# Substitutions in a nanobody against Hfq

The target was the bacterial RNA-binding protein Hfq.

Target sequence: MQDPFLNTLRREKVPVTVFLVNGIKLQGVITSFDNYCLLLKNSVTQLVFKHAISTVMPSRNIHTGDEHHRDERPAPRSESSAPKDKE

Starting nanobody, numbered sequentially along the chain: QVQLVESGGGLVQAGGSLRLSCAASGRTVSSFDTGWFRQAPGKERESVAAIEAIGGITHYADSVKGRFTISRDNSKNTVYLQMNSLKPEDTAVYYCAAVDPYYTYGGILKNYWGQGTQVTVSS

Folding the sequences together gives this model.
């Protein structure tokens, strides 16, 4: 049950900006995630449910490769909730 | 002002059961997405189970699926985690957390966290 994109962000402790569907932006490092939520840490740990996320934007390029150049995930342009970054 | 208080932790033998409670005050628990999280010594806090405000949709971590059940009792303003078939690797401090997915003030997403309750599973 791992999203390779989110797992790379967590493993490498990449700072991210999480954009919520209600216009809120959150910043931190993803320390844990599951199919339905993630924990985002800066000075405190913040719970974010994936259904409320519009986009997860890394602060720098990440090297996950493009192992999945076939996109069979749900079609919307929701990169974080449908973690299909094309390389 | 919302407060969350966990209870029900303790020492239990492997194979046993515990029920954790997360009592909310200040607002109705059905207005939040609520989850249970745990943190073992030396590890990062991880999600265990969650229940969504709208529709009561439940989610579980793979490691607990089939053994743990999250539920919500609006009349007691409480979210529960029923933990069955407990294993030593379930030993952790368990935290209840809530978030209002529809913010109403200042553009800030407000999280609420309890203080945690210790669960220790011994053989």
């Amino acid at each position: 049950m791992q999203d390779p994109f989110l797992n790379t962000l967590r493993r490498e402790k990449v700072p991210v900006t999480v954009f919520l569907v209600n216009g809120i932006k959150l910043q931190g490092v993803i320390t844990s995630f599951d199919n339905y939520c993630l924990l985002l840490k800066n000075s405190v740990t913040q719970l974010v449910f994936k259904h409320a996320i519009s986009t997860v934007m890394p602060s720098r390029n990440i090297h996950t490769g493009d192992e999945h150049h076939r996109d069979e995930r749900p079609a919307p342009r929701s990169e974080s909730s449908a973690p299909k970054d094309k390389e | 002002q919302v407060q969350l208080v966990e209870s029900g932790g303790g020492l239990v033998q492997a194979g046993g059961s515990l029920r954790l409670s997360c009592a909310a005050s200040g607002r109705t628990v059905s207005s939040f997405d609520t989850g249970w999280f745990r943190q073992a010594p030396g590890k990062e806090r991880e999600s265990v189970a969650a229940i969504e405000a709208i529709g009561g949709i439940t989610h579980y971590a793979d490691s607990v699926k089939g053994r743990f059940t999250i539920s919500r009792d609006n009349s007691k303003n409480t979210v529960y985690l029923q933990m069955n078939s407990l294993k030593p690797e379930d030993t952790a401090v368990y935290y209840c957390a809530a978030v209002d997915p529809y913010y109403t003030y200042g553009g800030i997403l407000k999280n609420y966290w309890g203080q945690g309750t210790q669960v220790t599973v011994s053989s």

All structures and binding outcomes here were predicted by computation, and none was measured in an assay.

## CDR3 beside the target's I24

The first mutant carried G107→S in CDR3, where the glycine had only grazed the target's I24. Following this substitution, the binder was predicted to bind more tightly, and it became the incumbent, the best design so far. The serine brushed the target's K25 and L26. Such light contact explains little, though replacing a flexible glycine may have steadied the loop.

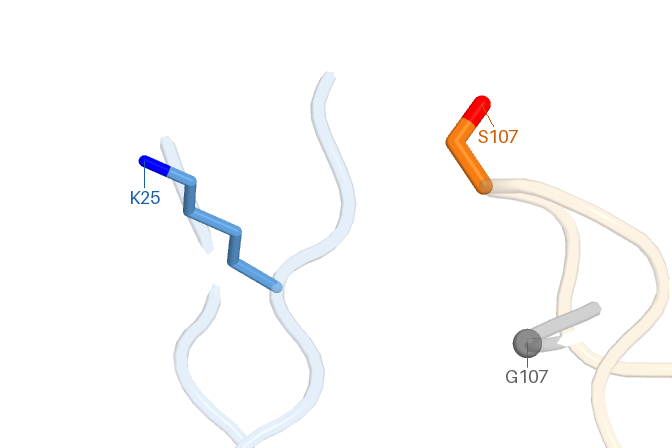
G107→S beside target K25, with the old side chain gray, the new one orange and target residues blue. In every panel, a dashed line is a polar contact in that particular model; the text follows the consensus of the predictions, so the two can differ.

## CDR1, CDR2 and the target's aromatic patch

The binder's D33, in CDR1, lay against the target's F49 and hydrogen-bonded to its H51. The next mutant carried D33→M. It was a large predicted regression from the incumbent, with no reliable placement on the target. Methionine lacks the carboxylate, so it probably could not replace the bond to H51.

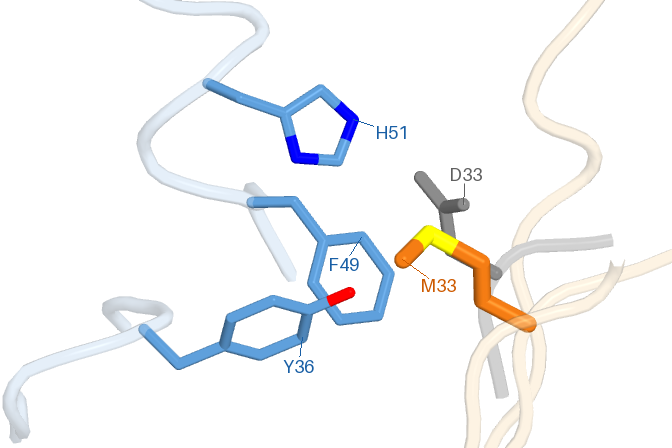
D33→M with target Y36, F49 and H51.

D33→I put a branched hydrophobic residue at the same site, beside target F49 and H51. Introduced into the incumbent, it was a large setback for predicted binding. The complex was again uncertain, suggesting that nonpolar surface near F49 could not substitute for a polar partner to H51.

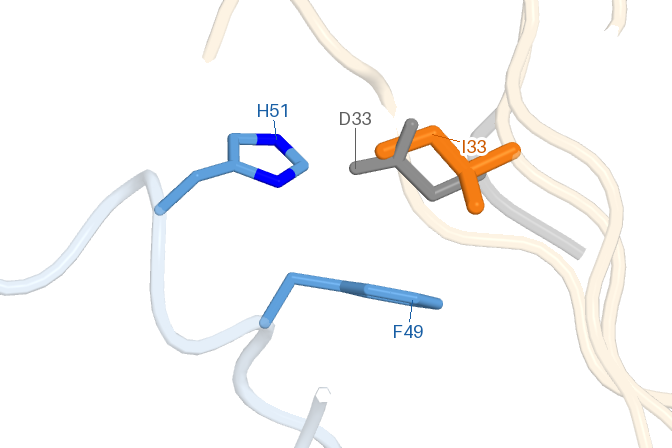
D33→I with target F49 and H51.

D33→G removed the side chain that had met those two target residues. Following this substitution, the binder was expected to bind much less tightly, and no dependable pose emerged. Since glycine adds no bulk, crowding alone was unlikely to explain the losses at this position.

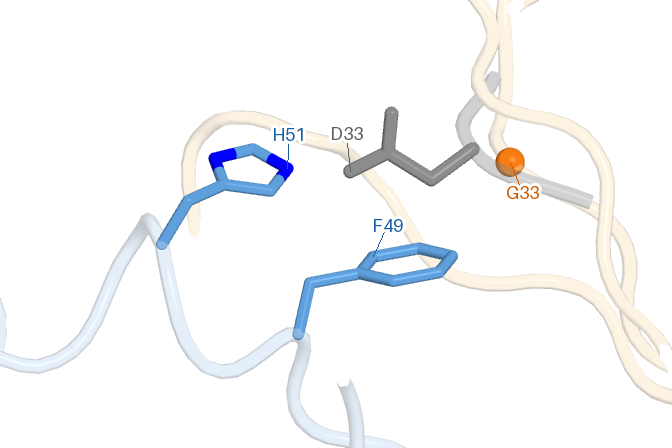
D33→G with target F49 and H51.

One mutant combined A50→V and H59→F in CDR2 with L109→Q in CDR3. A50 had rested on the target's Y36 and F49, H59 on its Y36, and L109 on its L26, with a backbone hydrogen bond to its Q46. This mutant was a large predicted regression and could not be placed with confidence. Valine may have crowded the aromatic rings, or glutamine may have suited L26 poorly, but no substitution could be singled out.

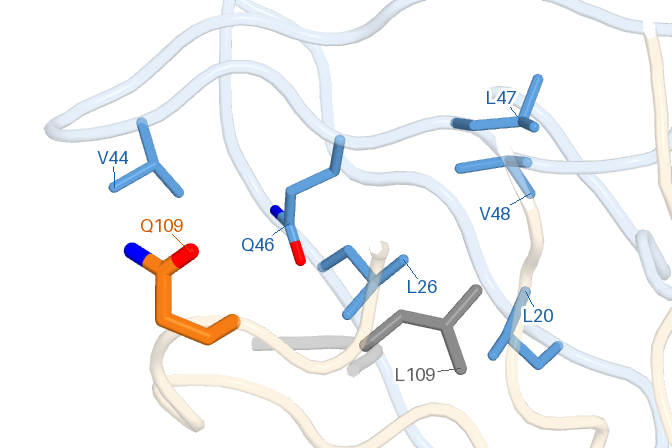
L109→Q laid onto the earlier pose, with target residues including L26, Q46 and L47.

D33→E lengthened the acid that met the target's F49 and H51. Introduced into the incumbent, it was a setback for predicted binding. Glutamate kept both the packing and the hydrogen bond, and cost less than methionine, isoleucine or glycine. The site therefore seemed to favor a carboxylate, best held at aspartate's shorter reach.

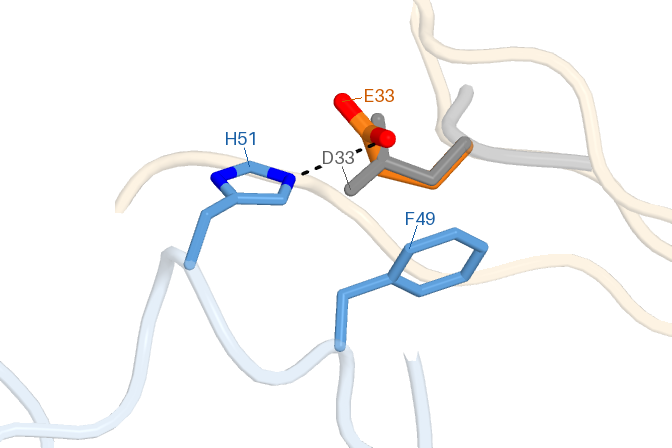
D33→E with target F49 and H51.

## CDR2 at the target's Y36, and the CDR3 rim

The next mutant joined H59→N with Y102→W and S107→E in CDR3. H59 had lain on the target's Y36, while Y102 had grazed its N22 and S107 its K25 and L26. Following these substitutions, the binder was predicted to bind less tightly. N59 still met Y36, W102 found no lasting partner, and E107 skimmed target I24. The binder's framework residues F37 and R45 both lost their packing on target L39, so a shifted fit may have been responsible.

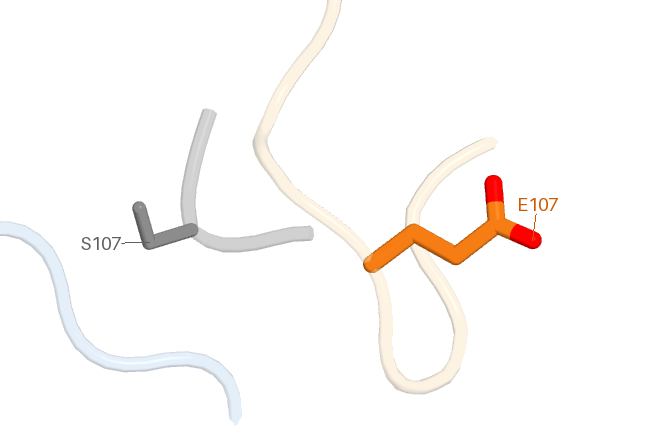
S107→E, with no target residue near enough to be drawn.

S107→D alone replaced the serine that had brushed target K25 and L26. In predicted binding, the mutant was about level with the incumbent, which was retained. Aspartate grazed the target's I24, and the binder's T104 stopped packing on that residue. Position 107 seemed peripheral enough to tolerate a charge.

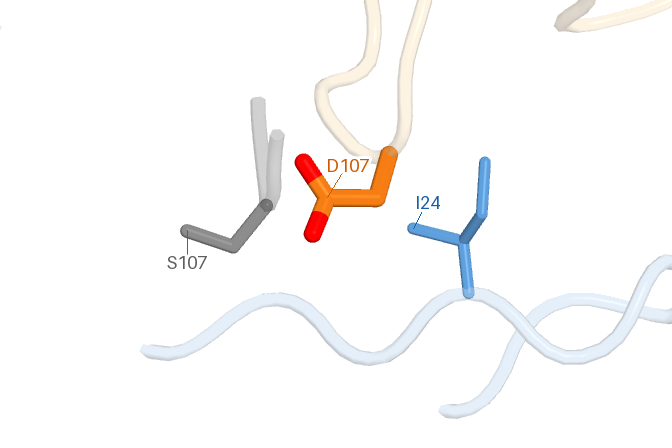
S107→D beside target I24.

H59→F, S107→N and I108→N came together. The old residues had touched the target at Y36, lightly at K25 and L26, and at Q46, respectively. Introduced into the incumbent, the set was a setback for predicted binding. F59 stayed on Y36, N107 brushed a wider stretch of the target, and N108 hydrogen-bonded to target N42 and Q46 while packing on V44 and Q46. However, the binder's F37, R45 and W113 all lost their packing on target L39. New polar contacts at the rim apparently did not repay that hydrophobic loss.

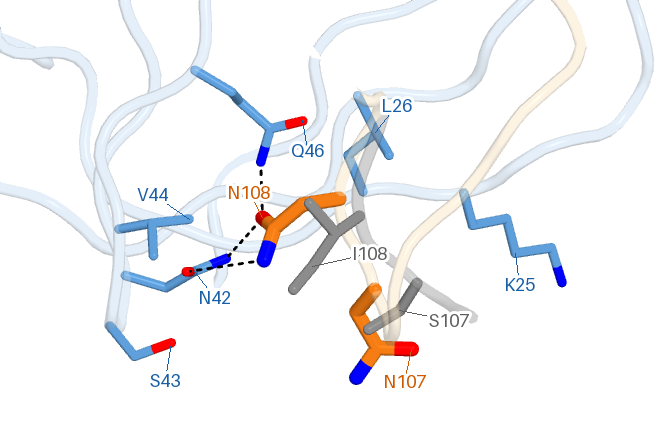
I108→N and S107→N with target residues including K25, N42, V44 and Q46.

H59→I, on its own, replaced the ring that lay against target Y36. Following this substitution, the binder was expected to bind less tightly, and its placement was uncertain. Histidine, asparagine and phenylalanine, each with a flat end group, had all been modelled against Y36, so branched isoleucine may have had an unsuitable shape.

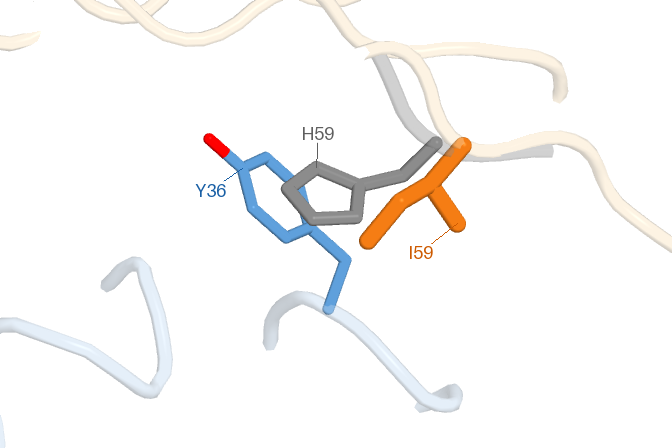
H59→I with target Y36.

## CDR3 along the target's Q46 and L47, and CDR2 near its H51

Another mutant combined E52→Y in CDR2 with I108→V and N111→R in CDR3. E52 had grazed the target's H51, I108 had rested on its Q46, and N111 on its Q46 and L47. The result was a large predicted regression from the incumbent, without a trustworthy pose. A long, charged arginine may not have fitted against the target strand, although the other substitutions could also have contributed.

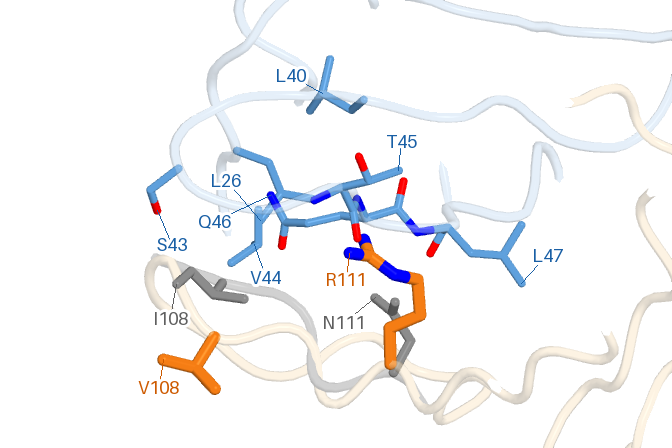
N111→R and I108→V laid onto the earlier pose, with target residues including T45, Q46 and L47.

N111→T alone changed the asparagine that sat against target Q46 and L47. Introduced into the incumbent, it was a large improvement for predicted binding and was carried forward. Threonine packed on L47 and hydrogen-bonded to its backbone, a bond that N111 had made in the starting design but not after G107→S. The binder's W113 gained packing on target T45, while its T104 left target I24. A compact side chain bearing both a hydroxyl and a methyl probably suited a strand that offered polar backbone beside a leucine.

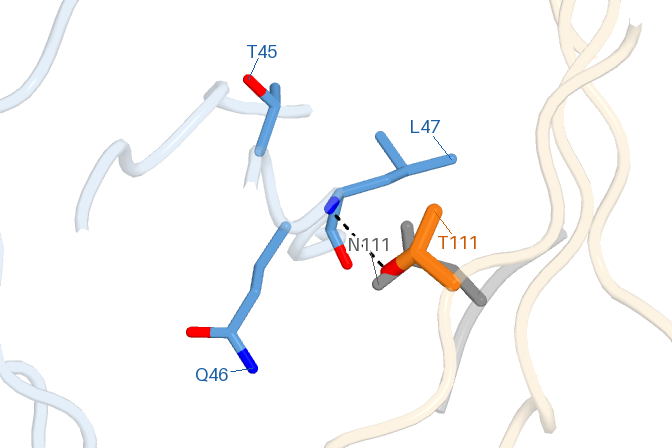
N111→T with target T45, Q46 and L47.

K110→T altered a CDR3 lysine that had no persistent contact with the target. Following this substitution, the binder was predicted to bind about as tightly as the incumbent, which stayed in place. Threonine found no steady partner either, although the binder's Y103 now packed on target N22. Position 110 seemed to contribute little directly.

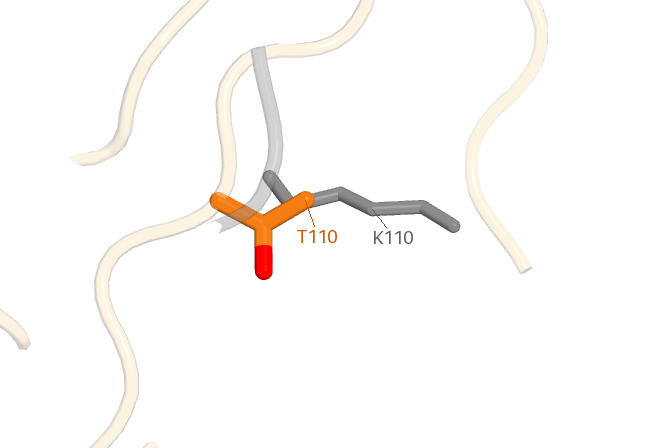
K110→T, with no target residue close enough to be drawn.

P101→A replaced a CDR3 proline that had only brushed target H51. The mutant showed essentially no predicted change from the incumbent and was not kept. Alanine made no lasting contact, suggesting that neither the light touch nor the proline's rigidity mattered much.

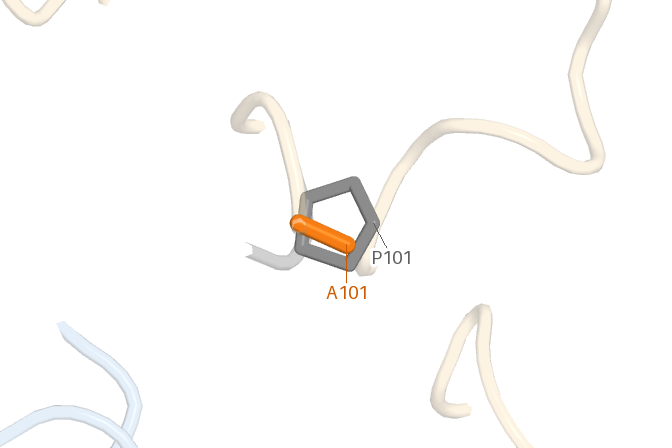
P101→A, with no target residue in drawing range.

L109→S shortened the side chain that had rested on target L26. Introduced into the incumbent, it was neutral for predicted binding and was set aside. Serine lost that packing and merely grazed target Q46, so the leucine's contact appeared dispensable.

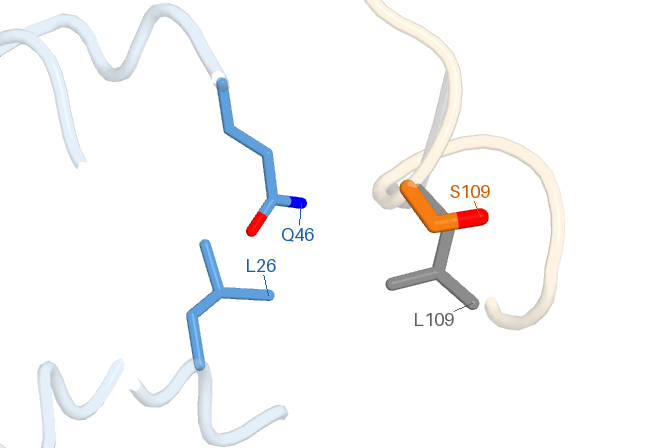
L109→S with target L26 and Q46.

E52→M, L109→I and K110→T were made together. E52 had skimmed the target's H51, L109 had lain on its L26, and K110 had lacked a steady partner. Following these substitutions, the binder was predicted to bind more tightly and became the incumbent. M52 packed on target F49, while I109 covered target I24 and L26 and made a backbone hydrogen bond to Q46. T110 again had no lasting contact. Since K110→T alone had been neutral, the gain probably came from added hydrophobic packing at 52, 109 or both.

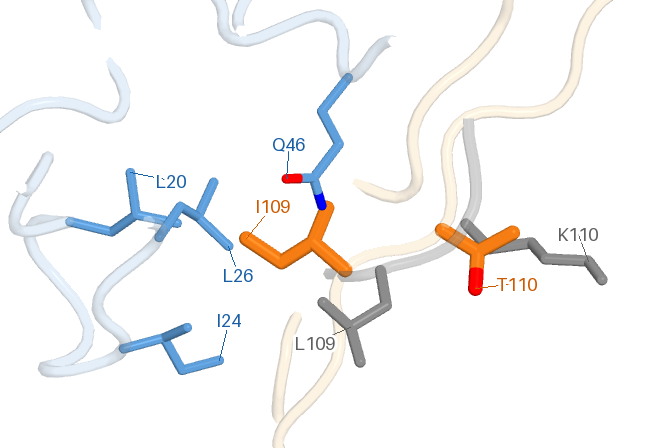
L109→I and K110→T with target L20, I24, L26 and Q46.

## The whole interface

That last incumbent was the best design overall, carrying E52→M, G107→S, L109→I, K110→T and N111→T. Its interface was modelled with confidence, and its predicted binding was far better than that of the starting design.

Final sequence: QVQLVESGGGLVQAGGSLRLSCAASGRTVSSFDTGWFRQAPGKERESVAAIMAIGGITHYADSVKGRFTISRDNSKNTVYLQMNSLKPEDTAVYYCAAVDPYYTYGSIITTYWGQGTQVTVSS

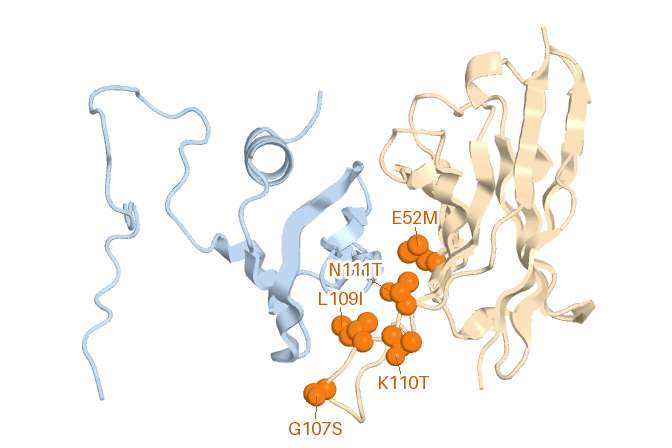
The final complex, with the target pale blue, the binder pale orange and the side chains that differ from the start as orange spheres.

The predictions favored a short acid at binder position 33, facing target H51 and F49, and threonine at 111, against target L47. They favored keeping the binder's F37, R45 and W113 on target L39, its V99 on target L47 and F49, and its A50 and H59 on target Y36. Methionine at 52 and isoleucine at 109 were favored as a pair, covering target F49, I24 and L26. A small polar residue suited binder position 107, while 101, 109 and 110 tolerated smaller side chains.

The predictions argued against removing or lengthening the acid at 33, placing isoleucine at 59, and adding polar contacts at the rim at the expense of packing on target L39.